# Design review: an antibody Fv against the BRCT domain of E. coli DNA ligase

The target is the BRCT domain of Escherichia coli DNA ligase: EIDSPFAGKTVVLTGSLSQMSRDDAKARLVELGAKVAGSVSKKTDLVIAGEAAGSKLAKAQELGIEVIDEAEMLRLLGS

The starting Fv, numbered sequentially along each chain: VH: QVQLQESGPGLVKPSETLSLTCTVSGFTGKDFLDHWVRQAPGKGLEWLGVIDSEGDTYYNTPFTSRLTISVDTSKNQFSLKLSSVTAADTAVYYCARLEDGEGYHWGQGTLVTVSS VL: EIVLTQSPDFQSVTPKEKVTITCRASQSVSYYLHWYQQKPDQSPKLLIKHANKLESGIPSRFSGSGSGTDFTLTINSLEAEDAATYYCQQTYGATLTFGQGTKLEIK

The predicted pose of the binder on its target:
Amino acid sequence: EIDSPFAGKTVVLTGSLSQMSRDDAKARLVELGAKVAGSVSKKTDLVIAGEAAGSKLAKAQELGIEVIDEAEMLRLLGS
Amino acid sequence: QVQLQESGPGLVKPSETLSLTCTVSGFTGKDFLDHWVRQAPGKGLEWLGVIDSEGDTYYNTPFTSRLTISVDTSKNQFSLKLSSVTAADTAVYYCARLEDGEGYHWGQGTLVTVSS
Amino acid sequence: EIVLTQSPDFQSVTPKEKVTITCRASQSVSYYLHWYQQKPDQSPKLLIKHANKLESGIPSRFSGSGSGTDFTLTINSLEAEDAATYYCQQTYGATLTFGQGTKLEIK
Repeated sequence: EIDSPFAGKTVVLTGSLSQMSRDDAKARLVELGAKVAGSVSKKTDLVIAGEAAGSKLAKAQELGIEVIDEAEMLRLLGS
Repeated sequence: QVQLQESGPGLVKPSETLSLTCTVSGFTGKDFLDHWVRQAPGKGLEWLGVIDSEGDTYYNTPFTSRLTISVDTSKNQFSLKLSSVTAADTAVYYCARLEDGEGYHWGQGTLVTVSS
Repeated sequence: EIVLTQSPDFQSVTPKEKVTITCRASQSVSYYLHWYQQKPDQSPKLLIKHANKLESGIPSRFSGSGSGTDFTLTINSLEAEDAATYYCQQTYGATLTFGQGTKLEIK
């Protein structure tokens, strides 16, 4: 029933966000139908990488997982 | 309000382990990324690695075999251990915390000299 | 690894002049590029975050511009206290990197 760019996606948040906390971002993503996971795997559909995202960003790049930054996340959230 | 202070021995012998602690005061958030950066005399800034509030680490490639960063959230501290040091590891060591929405807070730095 | 290359390495400048320092990234860092000032025997001091956001307490003669791979720090009407080494830093990649530094001296 949720019509959003995140609906049904497994999403990992990593790194530091400048416009909101990661907890707030997670809550918004869950409202929009995402499953927010703590680790990156081949089942991951999207990684949202803030600043200094470290090992989870590196893993996403290794596995070829789509990565967006905070600016793109905010655009998709409608802010 | 957030303040970081490096502490530890200023002199370390070659082949031993360099060990530093960064104590953070004034922090009330839950999401942070803690970094170590160093600067050899007359040289530029070199990022060593990062640890998040859950203990997940990522190290700069030259240091992956010698570097351990850890965090103790109960003491609001994080630490650096660099093993098998040589004179090339002589530097001012800085700790820093990246806080969601607030940006970086840097320590004042501490000089560690590797010498016999 | 994302390499940041600053230009120039060194510049001797006269007070009141406009100074431009560039930072070129080996791949896009979006707007996640920051500028630091470091005076002798002091820790680095953040001047500009996210390419163009002036940090609180920093004089308005400092400004930043650019995105992607090409970034500029500008000091409009240089003052004697601005003699320092300037570094760019990126936080876009999995590893953080700094530029090699630009040393400014006052004539």

All structures and binding outcomes here are predictions from a model, not measurements.

## Round 1

When light H34R+T91V is introduced, the predicted complex is about as tight as before, so the starting design remains the template. Light R34 turns a hydrogen bond with target E51 into a salt bridge. Light V91 gives up threonine's hydrogen bond to that glutamate but keeps the backbone bond to target A52. Gain and loss may cancel.

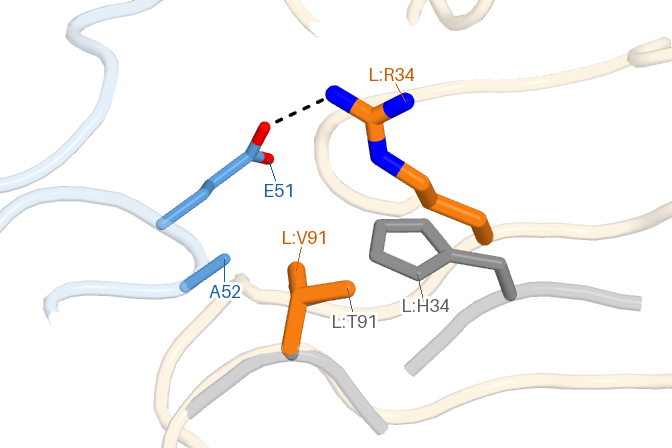
Light H34R+T91V beside target E51 and A52, with old side chains gray, new ones orange and target residues blue. These views use one predicted model apiece and draw its polar contacts as dashes; the text counts only contacts that most of the models share.

## Round 2

There is reason to expect that heavy D31Y+E54D+Y104W makes binding stronger, and this becomes the template. Heavy Y31 still rests against target R22 and replaces a like-charge approach to target D23 with a hydrogen bond. Heavy D54 forms a salt bridge with target K56, joined by heavy D52 and D56, while heavy W104 hydrogen-bonds to target E51. Better charge matching plausibly helps, though no substitution is tested alone.

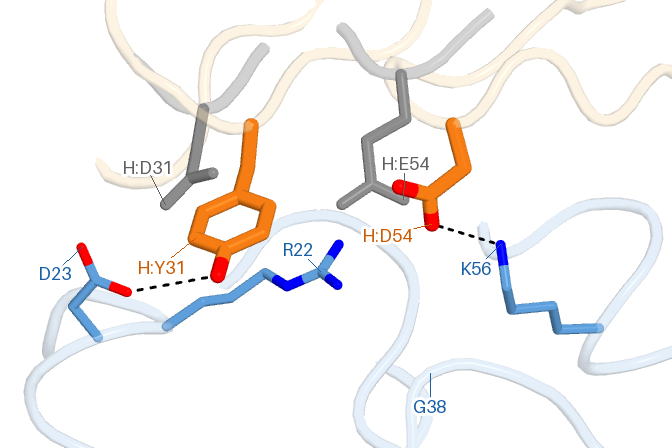
Heavy D31Y+E54D with target R22, D23 and K56.

## Round 3

Following heavy K30N+D56Q+L98N, the Fv is predicted to bind more weakly, and the template stands. Heavy N30 reduces a salt bridge with target D23 to a hydrogen bond, and heavy positions 52, 54 and 56 lose their bridges to target K56. Heavy N98 trades leucine's packing against target S16 and E51 for a hydrogen bond to S16. Neutral amides seem poor compensation for the lost charge pairs and packing.

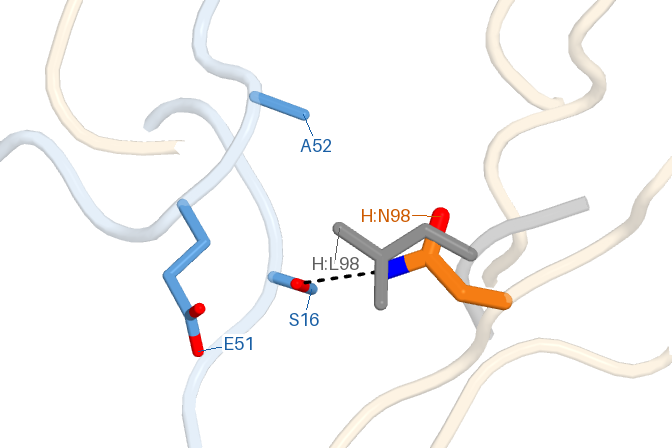
Heavy L98N with target S16, E51 and A52.

## Round 4

When heavy L98H and light H34R+T91R are introduced, the modelled complex is far weaker, and they are dropped. Heavy H98 adds hydrogen bonds to target S16, and light R34 pairs with target E51. Light R91, however, leaves target E51 and A52 for the backbone of G50. Since light H34R is tolerated in round 1, suspicion falls on the other substitutions, or on crowding between the arginines.

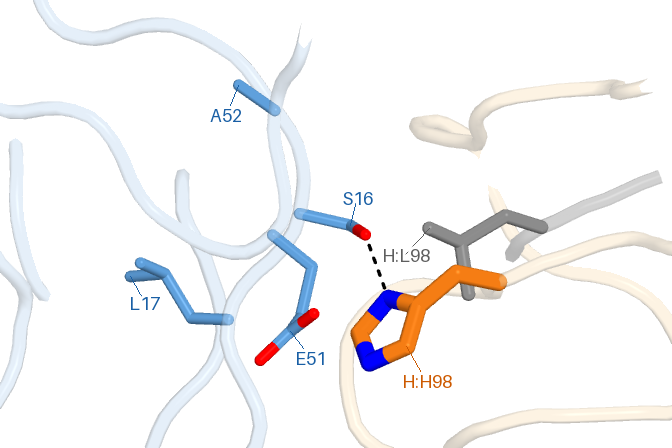
Heavy L98H with target S16, L17, E51 and A52.

## Round 5

Heavy T57P+Y58L is expected to make binding stronger, and both substitutions enter the template. Heavy L58 covers target G54, S55 and A58 as tyrosine does, while heavy position 57 still only grazes S55. Light A94 gains a backbone hydrogen bond to target G54, and heavy W104 loses its bond to target E51. These contacts do not clearly explain the improvement; proline may steady the loop.

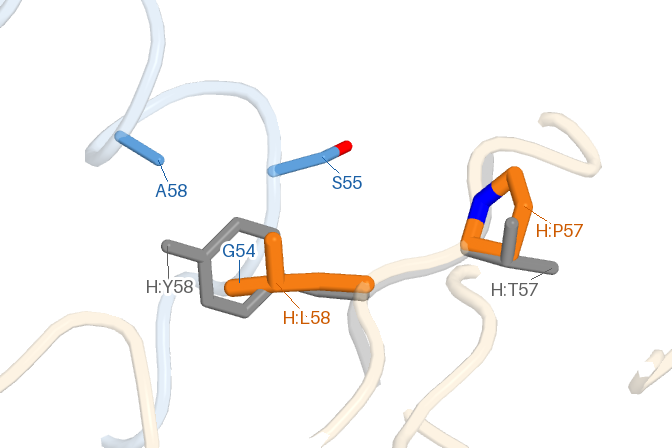
Heavy T57P+Y58L with target G54, S55 and A58.

## Round 6

Following heavy K30H+E99L and light Y32G, predicted binding is slightly weaker, so the template is kept. Heavy H30 offers target D23 a hydrogen bond in place of a salt bridge, and light G32 has no ring to lay against target E51. Either loss could account for the small decline. Heavy L99 retains the bond to target S16, which uses its backbone.

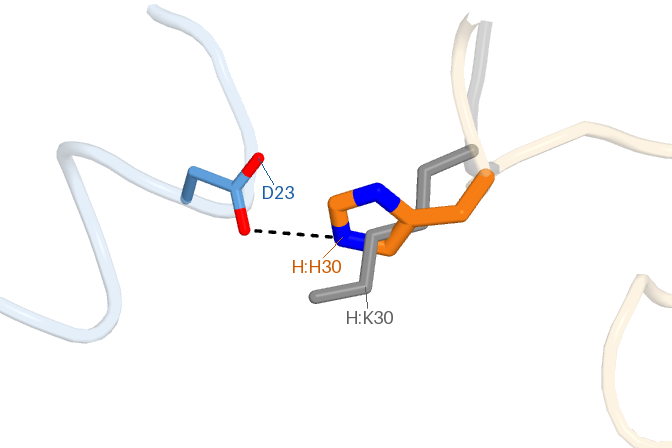
Heavy K30H with target D23.

## Round 7

When heavy L33T and light Y31N+T95I are introduced, the computed complex is tighter, giving a new template. Heavy T33 gives up leucine's contact with target G15 and only brushes A52, and neither new light residue touches the target consistently. The benefit may be indirect: heavy D100 gains a backbone hydrogen bond to target S16, heavy W104 regains target E51, and light Y32 settles against target G50.

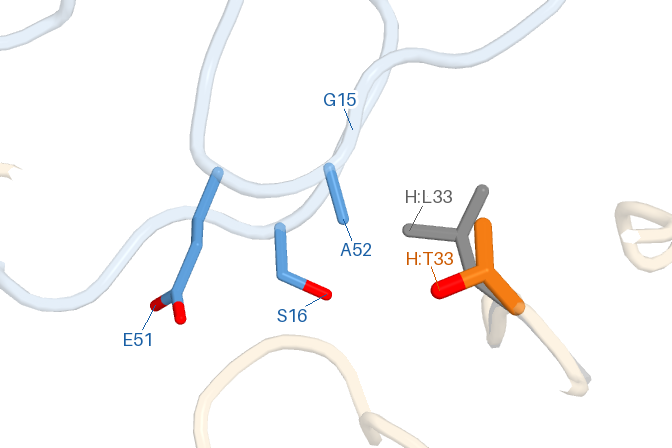
Heavy L33T with target G15, S16, E51 and A52.

## Round 8

There is reason to expect that heavy D56T with light T91K+A94H makes binding much weaker, and the template stays. Heavy positions 52 and 56 lose their salt bridges to target K56. Light K91 loses threonine's hydrogen bond to target E51 and forms no salt bridge despite its charge. Light H94 reaches target Q61 with a hydrogen bond, apparently too little to offset the losses.

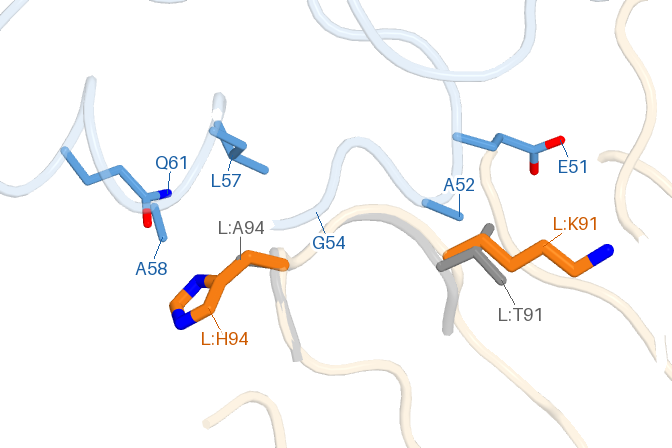
Light T91K+A94H with target E51, A52, G54, L57, A58 and Q61.

## Round 9

Following heavy D56N+E99G and light Y92G, the Fv is predicted to bind about as strongly as before, leaving the template unchanged. Heavy N56 loses the salt bridge to target K56, and the glycines replace residues that only skim target S16 and L57. That bridge appears dispensable, perhaps because heavy D52 and D54 can serve the same lysine.

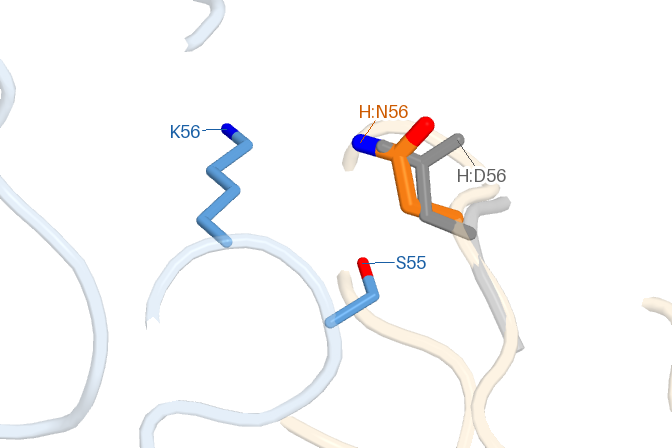
Heavy D56N with target S55 and K56.

## Round 10

When heavy V50S+D56Q+L98Q is introduced, the predicted complex is weaker, and the set is discarded. Heavy Q98 makes only glancing contact where leucine lies against target S16 and E51, and heavy S50 loses a marginal contact with target G54. Heavy positions 52 and 56 both lose their bridges to target K56. As in round 3, poorer packing and charge pairing are likely causes.

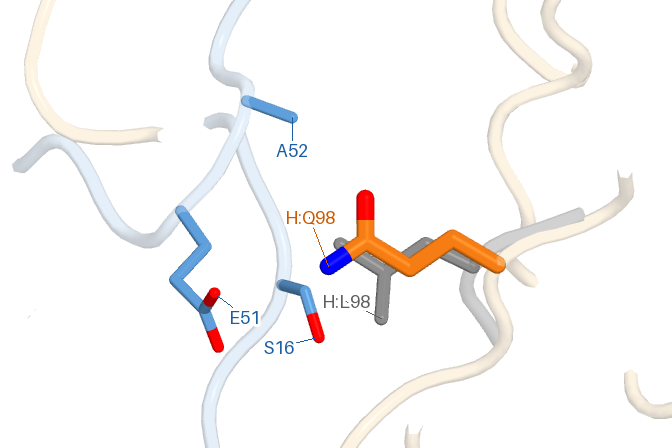
Heavy L98Q with target S16, E51 and A52.

## Round 11

Heavy V50N+L98Y with light T91N is expected to make binding weaker, so the template holds. Heavy N50 hydrogen-bonds to the backbone of target A53, heavy Y98 bonds to target E51, and light N91 preserves threonine's contacts. Heavy W104 loses its bond to target E51, but the contacts overall do not explain the decline. Burying extra polar groups may cost more than their bonds return.

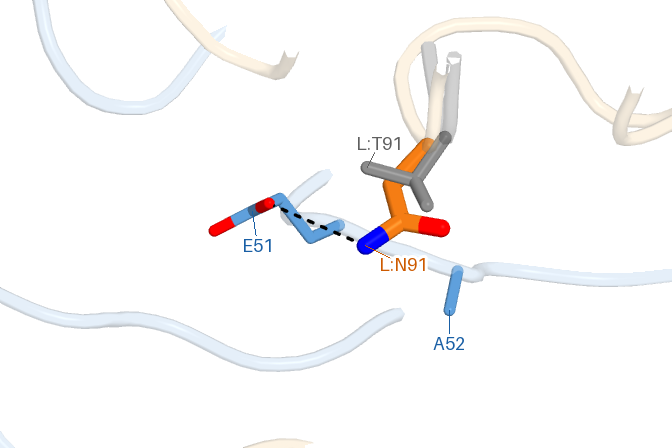
Light T91N with target E51 and A52.

## Round 12

Following heavy K30T+Y31D, the Fv binds more weakly in the model, and neither substitution is kept. Heavy T30 loses the salt bridge to target D23. Heavy D31 still lies against target R22 but returns a negative charge to the vicinity of D23. Together with round 2, this suggests that the target aspartate favors positive or hydrogen-bonding neighbors over another acid.

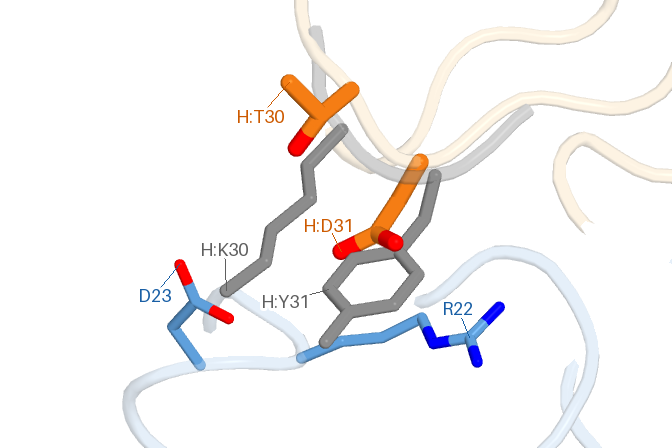
Heavy K30T+Y31D with target R22 and D23.

## Round 13

When heavy T33I+L58S and light T91H are introduced, the computed complex is far weaker, and the template is retained. Heavy I33 gains packing against target G15, S16 and A52, but the short heavy S58 no longer covers target A58. Light H91 stays against target E51 while losing the hydrogen bonds to E51 and A52, plausibly because its ring fits poorly in threonine's space.

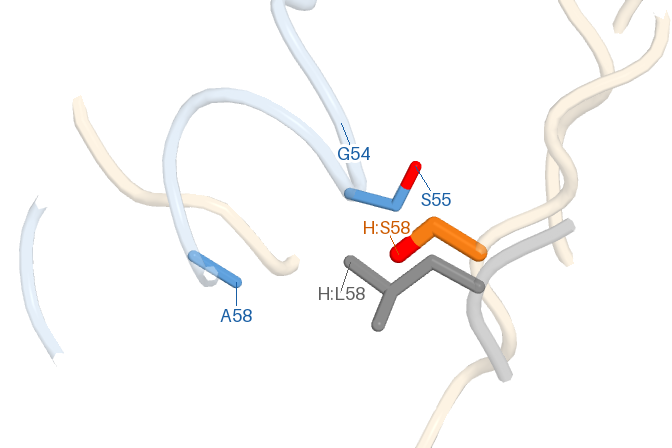
Heavy L58S with target G54, S55 and A58.

## Round 14

There is reason to expect that heavy H35Y+V50H with light T91H makes binding much weaker, and none is adopted. Light H91 loses target E51, while the new heavy rings make little or no target contact. The Fv shifts on the target, breaking the bond from heavy Y31 to target D23 and the bridges from heavy D52 and D54 to target K56. The combined bulk may force this movement.

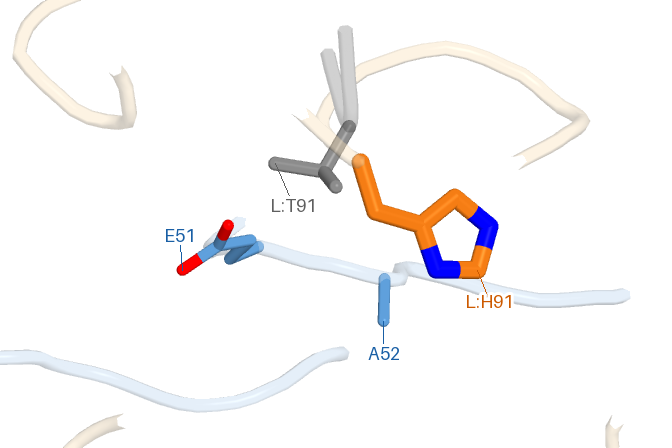
Light T91H with target E51 and A52.

## Round 15

Following heavy P57H+D100H and light Y32Q, predicted binding is far weaker, and the template stands. Heavy H100 bonds to target G15 and R22 but loses aspartate's hold on the backbone of L17 and R22, and heavy G101 loses its backbone bond to target L17. Light Q32 forfeits tyrosine's bonds to the backbone of target A49 and E70. Heavy position 57 remains peripheral, so the lost backbone bonds are a likely cause, though removing proline may also matter.

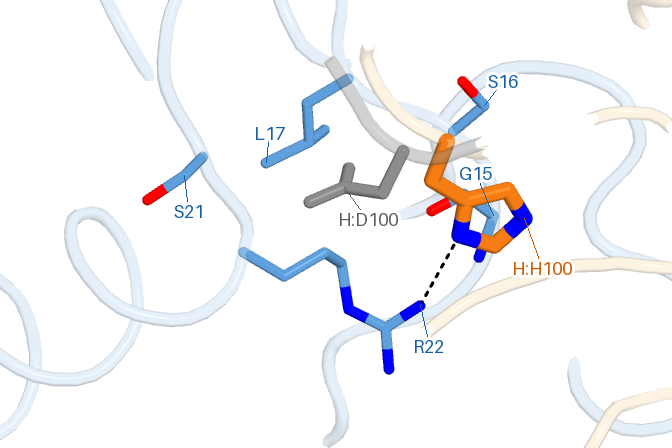
Heavy D100H with target G15, S16, L17, S21 and R22.

## Round 16

When heavy D56Y and light H34Y+G93F are introduced, the modelled complex is essentially no different in strength, and the template is unchanged. Heavy Y56 leans against target K56 instead of pairing with its charge, light Y34 maintains a hydrogen bond to target E51, and light F93 hardly reaches target L57. These positions appear to have room for large rings, with no net benefit.

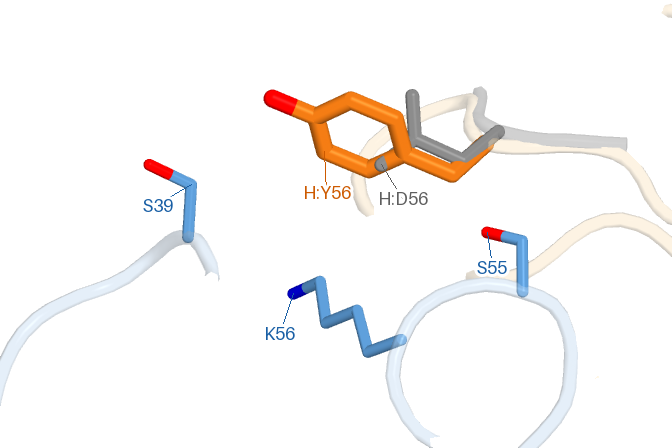
Heavy D56Y with target S39, S55 and K56.

## Round 17

Heavy L98R+W104Y with light A94W is expected to make binding far weaker, and the set is dropped. Heavy R98 gains a salt bridge to target E51 but stops packing against S16, while heavy Y104 loses the hydrogen bond to target E51. Light W94 spreads across target G54, L57, A58 and Q61 as heavy L58 loses its contact with target A58. The larger side chains may displace useful neighbors.

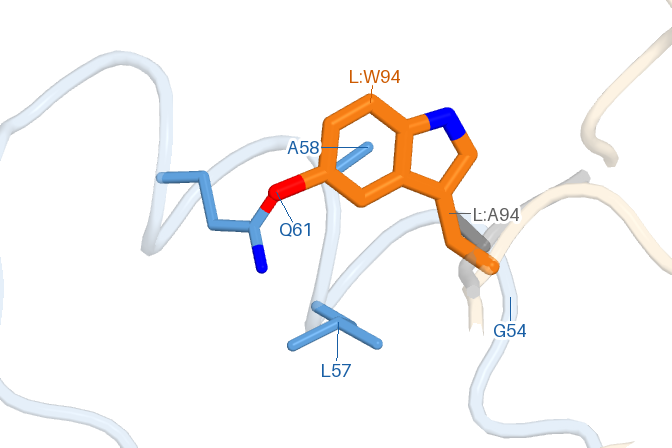
Light A94W with target G54, L57, A58 and Q61.

## The resulting design

The best design is the template from round 7, carrying heavy D31Y+L33T+E54D+T57P+Y58L+Y104W and light Y31N+T95I. It is predicted to bind far better than the starting Fv, and its interface is modelled with confidence.

Its sequence: VH: QVQLQESGPGLVKPSETLSLTCTVSGFTGKYFTDHWVRQAPGKGLEWLGVIDSDGDPLYNTPFTSRLTISVDTSKNQFSLKLSSVTAADTAVYYCARLEDGEGWHWGQGTLVTVSS VL: EIVLTQSPDFQSVTPKEKVTITCRASQSVSNYLHWYQQKPDQSPKLLIKHANKLESGIPSRFSGSGSGTDFTLTINSLEAEDAATYYCQQTYGAILTFGQGTKLEIK

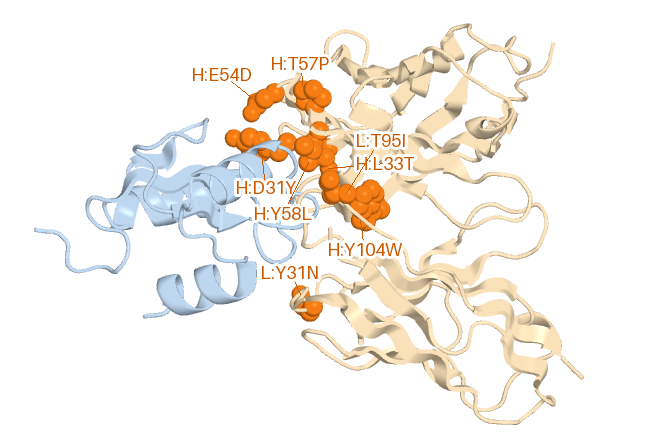
The whole final complex, with the target pale blue, the binder pale orange and side chains that differ from the start as orange spheres.

## What this target wants from a binder

The predictions favor matched charges around target D23 and K56. The aspartate suits a positive residue and a neutral hydrogen-bond donor, heavy K30 and Y31. The lysine suits acids at heavy 52 and 54, while heavy 56 can also be asparagine or tyrosine.

Around target E51, they favor hydrogen-bond donors at light 34, 50 and 91, supported by heavy W104. Light 91 appears to need a small, branched side chain: valine is tolerated, but every design with arginine, lysine, histidine or asparagine there fares worse. Leucine suits heavy 98, against target S16 and E51, and heavy 58, against target G54, S55 and A58. Heavy D100, heavy G101 and light Y32 are worth preserving for their bonds to the target backbone.

Because substitutions come in groups, these preferences are inferences. The predictions argue against an acid at heavy 31, polar replacements at heavy 98, and added bulk at light 91 or 94, even where the new side chain makes contacts of its own.